User: The target is the ribonuclease VapC from Alphaproteobacteria: MIAADTSAVLHFLHGFDGPSRPAVRQALRDERLVLPPLVLTELLSAPSPESDLDGLLAAAPLVPVIDGYWERAALNRRALAMRGLKARLADALIAQSCIDAGIPLISGDPDFRHFAAHCGLKLAQ

The starting minibinder is: MSEEEEEKLIRNNIEVLKIFHPELSDEEAERKVREAFRKAKEAGGDVKAAFYREKNKVAKALSAR

Co-folded model of the target and the binder:
């Protein structure tokens, strides 16, 4: 199983080239793509919803929210902030879904490197 | 956009359409995406935004059966 963040999903759906596109394509073809729950919220809240979203959600199940998820995300975000590192709440919640499930994240957002360095996030690529 | 960039964008969108609508033949998928791109260029303005809207209409129609 492998997860993707919102921008990686949107860039794929729009047909935009980028370093994440091969990984998202292969995860979909292998039926291994999963979505952090926050990614679902961001995709559904877009002002112009994606028409292929129903197909994507049928192909890519949600990562479960397990006991202690919210607290662990908060502690990891705080740990990064105490190091002077950027840690947006949305990124902390996305990263925590992947950390809890033990799965890598596909993302082009460099801020996830901080979660990889200090919080046990695995980055795909 | 250069012709090379346009062709890459078209090819990537053919791929996406086929992934979510595997019942389409290669010819059908290509025809639908190239027609959406043609409409986007005729609309003027931001071609990428117009293409996304036209391709989105195609995908929605395929899902509404």
């Amino acid at each position: 199983m492998i997860a993707a963040d919102t921008s990686a999903v949107l860039h794929f759906l729009h047909g935009f080239d980028g370093p994440s596109r091969p990984a998202v394509r292969q995860a979909l073809r292998d039926e291994r793509l999963v979505l952090p729950p926050l990614v679902l919220t961001e995709l559904l809240s877009a002002p112009s919803p994606e028409s292929d979203l129903d197909g994507l959600l049928a192909a890519a199940p949600l990562v479960p929210v397990i006991d202690g998820y919210w607290e662990r995300a908060a502690l990891n975000r705080r740990a990064l902030a105490m190091r002077g590192l950027k840690a947006r709440l949305a990124d902390a919640l996305i990263a925590q879904s992947c950390i809890d499930a033990g799965i890598p994240l596909i993302s082009g957002d460099p801020d996830f490197r901080h979660f990889a360095a200090h919080c046990g996030l695995k980055l795909a690529q | 956009m250069s012709e090379e960039e346009e062709e890459k964008l078209i090819r990537n969108n053919i791929e996406v359409l086929k992934i979510f609508h595997p019942e389409l033949s290669d010819e059908e998928a290509e025809r639908k995406v190239r027609e959406a791109f043609r409409k986007a260029k005729e609309a003027g303005g931001d071609v990428k935004a117009a293409f996304y809207r036209e391709k989105n209409k195609v995908a929605k129609a395929l899902s509404a059966r």

All structures and binding effects discussed here are predictions; none are measured.

How does a candidate with binder substitutions V16Q and K48V bind compared with the starting design?

Reply: It is predicted to bind far more weakly. In the starting binder, V16 on helix 1 rests against target F12, while K48 on helix 3 only grazes target F16. The candidate has no reliable bound structure. A polar glutamine may suit the aromatic F12 poorly, though the two substitutions cannot be judged separately. The starting design remains the incumbent, the best so far.

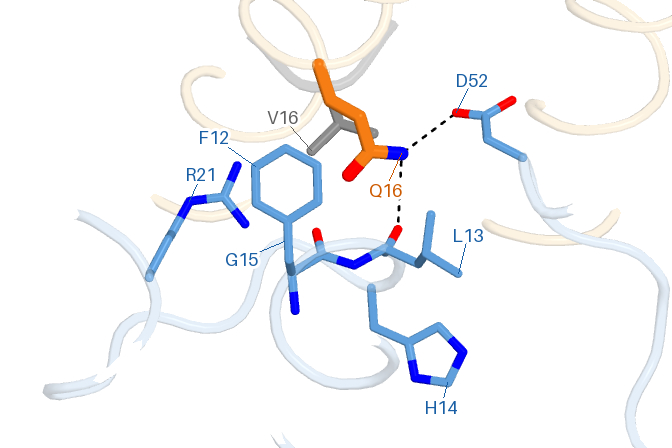
Binder V16Q is shown with the old side chain gray, the new one orange, and target residues including F12, L13 and H14 blue. These views use one predicted model apiece and draw its polar contacts as dashes; the text counts only contacts that most of the models share.

User: Which direction does affinity move with E15R and H21Y?

Reply: Sharply downward, in the prediction. Binder E15 on helix 1 forms salt bridges with target R21, R25 and R29, and the binder's loop residue H21 brushes target D52. No dependable pose emerges for the candidate. Placing a positive charge among those arginines plausibly turns attraction into repulsion, although H21Y may contribute.

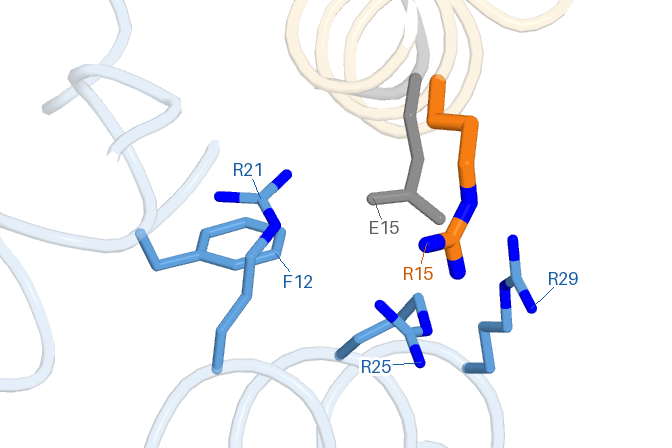
Binder E15R is overlaid on the incumbent's pose beside target R21, R25 and R29.

User: Should I expect Y52L and N56D to boost binding?

Reply: Yes, a large boost is predicted, and this candidate becomes the incumbent. Both positions lie on helix 3. Binder Y52 contacts target H14 and hydrogen-bonds to target E50; leucine keeps only the H14 contact. Binder D56 retains the asparagine's hydrogen bond to the backbone of target S51, but sits near the like-charged target E50. Binder K48 also settles against target F16. The smaller leucine may fit more easily, but these contacts do not readily explain so large a gain.

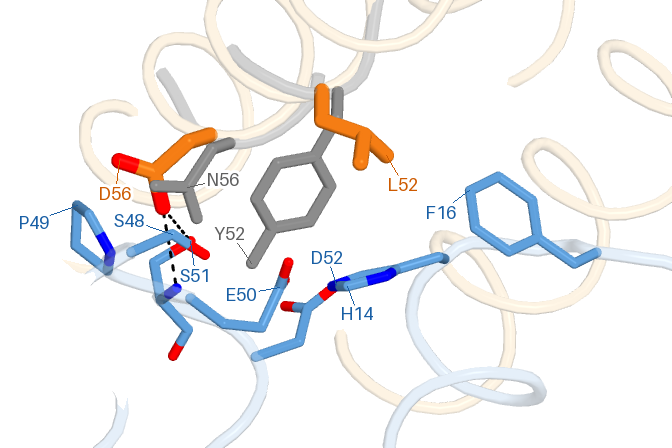
Binder Y52L and N56D appear with target H14, F16, P49, E50 and S51.

User: Do F20R and H21K bring about stronger binding than the incumbent's?

Reply: No, predicted binding weakens greatly. Binder F20 on helix 1 nestles among target L13, D52, G55 and L56, and binder H21 hydrogen-bonds to target D52 in the incumbent. The candidate cannot be placed with confidence. Arginine is probably a poor replacement for a ring in this largely nonpolar patch, even with an aspartate nearby.

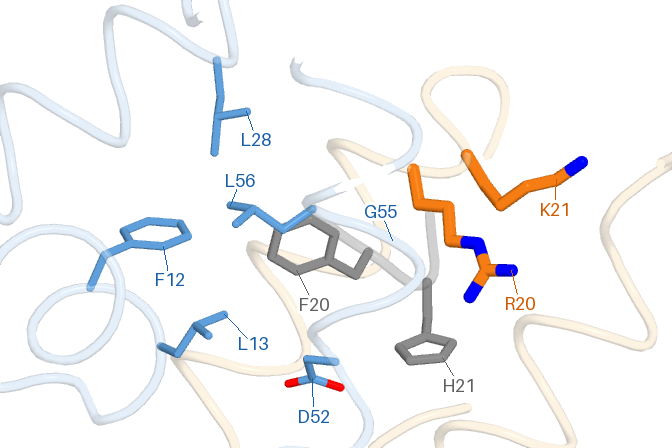
Binder F20R and H21K are drawn with target L13, D52, G55 and L56.

User: Verdict on N13G and D56G?

Reply: Strongly detrimental, as modelled. Binder N13 on helix 1 hydrogen-bonds to the backbone of target H14, and binder D56 to that of target S51. The glycines lose both bonds: position 13 has no lasting contact, and position 56 merely skims target E50 and S51. Glycine may also loosen both helices. New contacts from binder F20 to target L28 and binder R53 to target P49 evidently do not compensate.

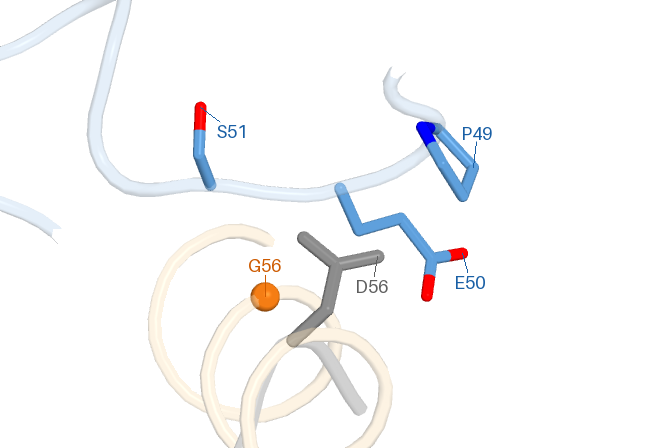
Binder D56G is shown beside target P49, E50 and S51.

User: Describe how the E15D and S63K candidate binds compared with the incumbent.

Reply: It is predicted to bind more tightly and becomes the incumbent, keeping Y52L and N56D. Binder S63 on helix 3 has no stable contact, whereas the longer, positive lysine reaches target D54 and forms a salt bridge. Binder D15 keeps the bridges to target R21 and R25 but gives up R29. Binder F20 also gains target L28, and binder L52 and D56 both meet target P49. The new charge pair is a plausible cause, though neither substitution is tested alone.

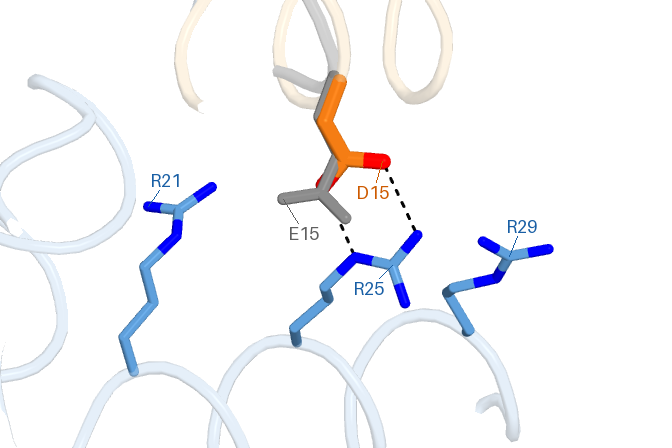
Binder E15D appears with target R21, R25 and R29.

User: Which way does affinity go with D15E and L52H?

Reply: Downward, by prediction. The longer binder E15 regains the salt bridge to target R29. Binder H52 still touches target H14 but lacks the leucine's contact with target P49, and binder F20 slips from target F12 and L28. An extra salt bridge thus does not guarantee a gain, and the more polar histidine may fit less well than leucine.

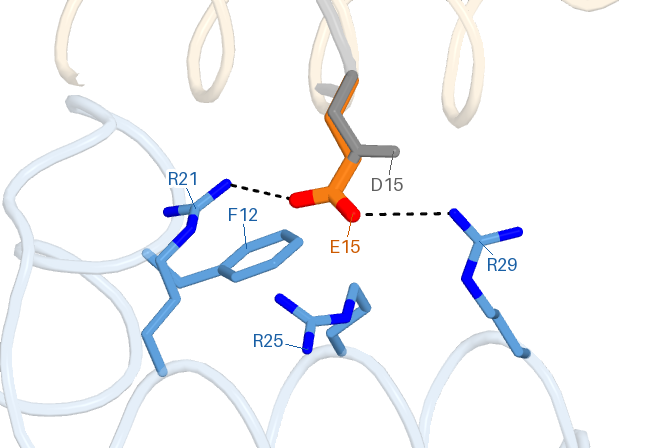
Binder D15E is drawn with target F12, R21, R25 and R29.

User: Should I expect a boost from I19Y and K60R?

Reply: No, expect essentially no change, so the incumbent stays. Binder I19 on helix 1 lies against target F12 and L28, while tyrosine keeps only L28. On helix 3, binder R60 reaches target S51, where the lysine has no steady partner. Binder K63 gains a hydrogen bond to the backbone of target S51, while the contacts with target P49 and between binder F20 and target L28 disappear. Gains and losses may cancel, or these contacts may matter little.

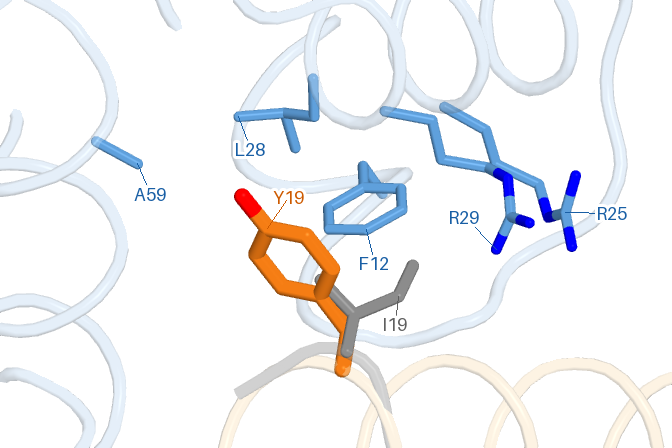
Binder I19Y is shown with target F12, R25, L28 and R29.

User: Does stronger binding result from F20Y and L52H?

Reply: No, computed binding is much weaker. Binder F20 touches target F12, L13, L28, D52, G55 and L56. Tyrosine hydrogen-bonds to the backbone of target G55 and L56 and reaches target A59, but leaves F12, L13, L28 and D52. Binder H52 trades target H14 and P49 for contact and a backbone hydrogen bond with target S51. The added hydroxyl may draw the ring out of its nonpolar seat, though the histidine could share the blame.

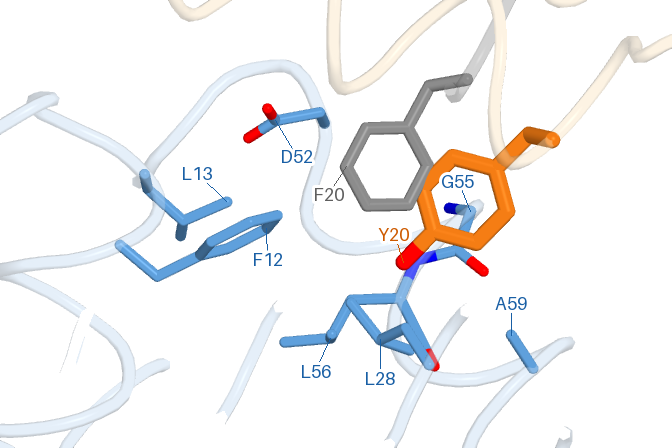
Binder F20Y appears among target F12, L13, L28, G55, L56 and A59.

User: Verdict on D15E with F20V?

Reply: Heavily detrimental to predicted binding. Binder E15 again adds a bridge to target R29, but binder V20 reaches only target D52 and G55, losing the ring's hydrophobic partners. Binder D56 also loses its hydrogen bond to the backbone of target S51. Valine is nonpolar but seems too small to fill the phenylalanine's place.

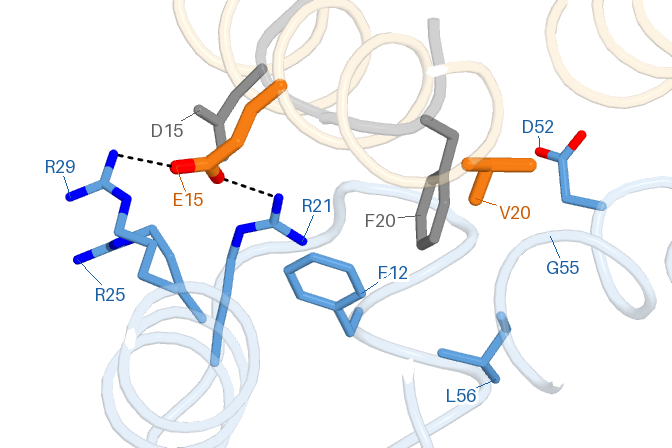
Binder F20V and D15E are drawn with target R21, R25, R29, D52 and G55.

User: How does the D15N and F20N candidate bind relative to the incumbent?

Reply: Far more weakly, the predictions say, and without a trustworthy pose. Binder N15 lacks the charge that pairs with target R21 and R25, while binder N20 offers a small polar amide to the patch around target L13 and L56. Either change could be costly.

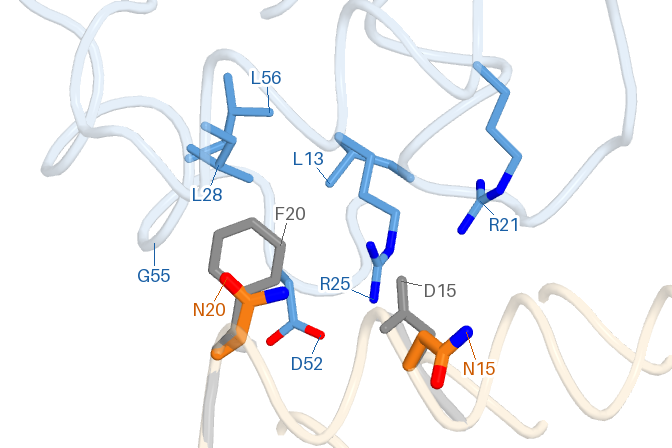
Binder F20N and D15N are overlaid on the incumbent's pose near target L13, R21, R25 and L56.

User: Where does affinity move with L9S and A59R?

Reply: Steeply downward, as computed. Binder L9 on helix 1 leans on target F16, whereas serine only brushes target G15. On helix 3, binder A59 hardly reaches target S51 and D52; arginine presses against both and bridges to target D54. However, binder K55 loses its hydrogen bond to the backbone of target L13. Losing that bond and the nonpolar cover for F16 may outweigh the added charge pair.

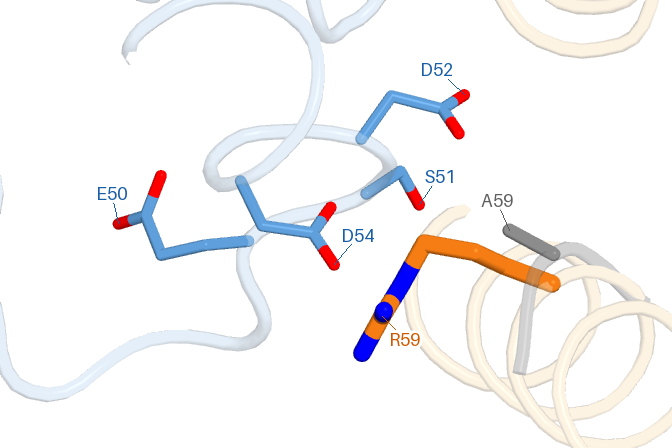
Binder A59R is shown with target S51, D52 and D54.

User: Should I expect N13L and I19M to improve binding?

Reply: No, expect a large decline. Binder M19 touches target F12 and L28, as isoleucine does. Binder L13 rests on target H14 and G15, but its side chain cannot make the asparagine's hydrogen bond to the H14 backbone. The bond from binder K55 to the target backbone also goes, although that lysine gains a salt bridge with target D52. Together with the N13G candidate, this suggests that the asparagine's bond matters.

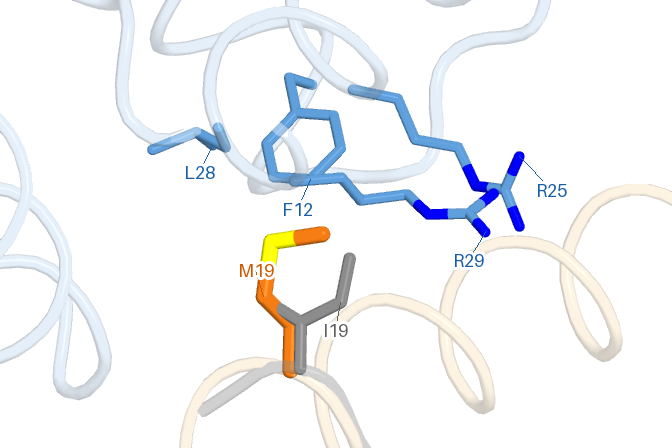
Binder I19M appears with target F12, R25, L28 and R29.

User: Do D15W and F20R give stronger binding than the incumbent's?

Reply: No, modelled binding is far weaker, and no convincing bound arrangement emerges. Tryptophan removes the binder's negative charge beside target R21 and R25, and arginine puts a charge where binder F20 meets target F12, L13 and L56. Both look chemically mismatched, though their shares are unknown.

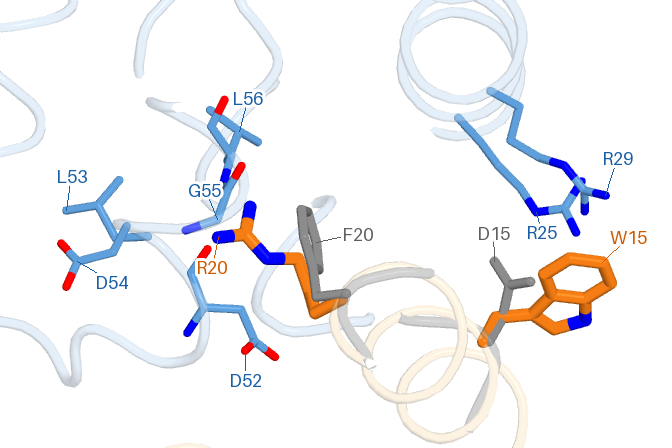
Binder F20R and D15W are overlaid on the incumbent's pose with target R25, R29, D52 and L56.

User: Verdict on I19L and K63A?

Reply: Detrimental, according to the prediction. Binder L19 keeps the isoleucine's partners, target F12 and L28, while binder A63 loses the contact and salt bridge with target D54. This fits a useful role for the lysine, but the altered branching at binder position 19 could also matter.

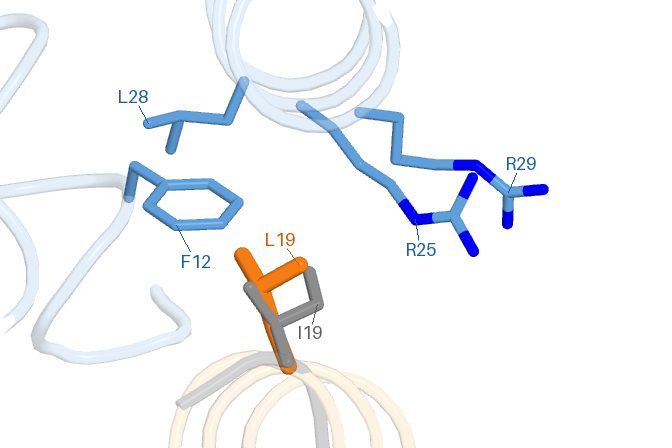
Binder I19L is drawn beside target F12, R25, L28 and R29.

User: Describe how the L9V and L52M candidate binds compared with the incumbent.

Reply: It is expected to bind much more weakly. Binder V9 still touches target F16, and binder M52 keeps target H14 but loses P49. Binder N12, though unchanged, loses its hydrogen bonds with target G15 and R21 and bonds to the backbone of target F12 instead. Even conservative substitutions may shift how helix 1 sits, disturbing polar contacts nearby.

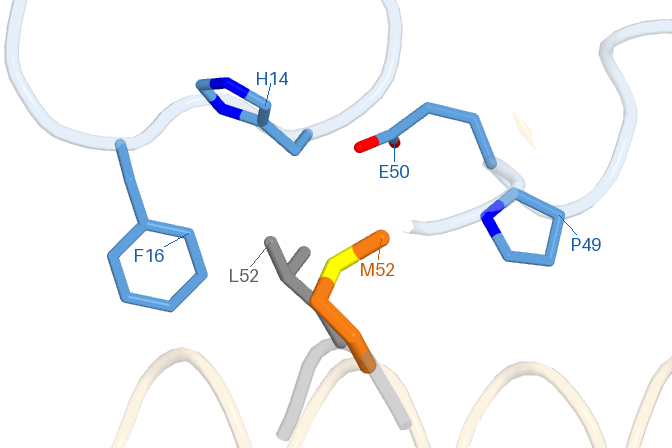
Binder L52M is shown with target H14, F16, P49 and E50.

User: Which design comes out best overall, and what does this target want from a binder?

Reply: The incumbent carrying E15D, Y52L, N56D and S63K comes out best. It has a confidently modelled interface and is predicted to bind far better than the start.

Its sequence is: MSEEEEEKLIRNNIDVLKIFHPELSDEEAERKVREAFRKAKEAGGDVKAAFLREKDKVAKALKAR

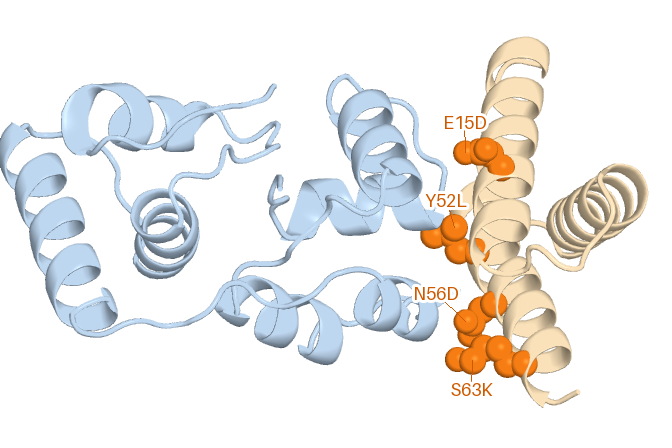
The whole final complex shows the target in pale blue and the binder in pale orange, with E15D, Y52L, N56D and S63K as orange spheres.

Substitutions come in pairs throughout, so preferences at single positions are inferences. On binder helix 1, the predictions favor phenylalanine at position 20, seated among target F12, L13, L28 and L56. They also favor nonpolar support from binder V16 and I19 around target F12, and from binder L9 on target F16. Binder position 15 suits an acid facing target R21 and R25, while binder N12 and N13 supply amides that hydrogen-bond to the target backbone.

On binder helix 3, the favored combination is leucine at 52 against target H14 and P49, aspartate at 56 by target S51, and lysine at 63 paired with target D54. Binder K55 adds a hydrogen bond to the backbone of target L13.

The predictions argue against small, polar or charged replacements for binder F20, even tyrosine, and against removing the negative charge at binder position 15. They also disfavor glycine at these helical contacts, and gaining a salt bridge at the expense of nonpolar packing or hydrogen bonds to the target backbone.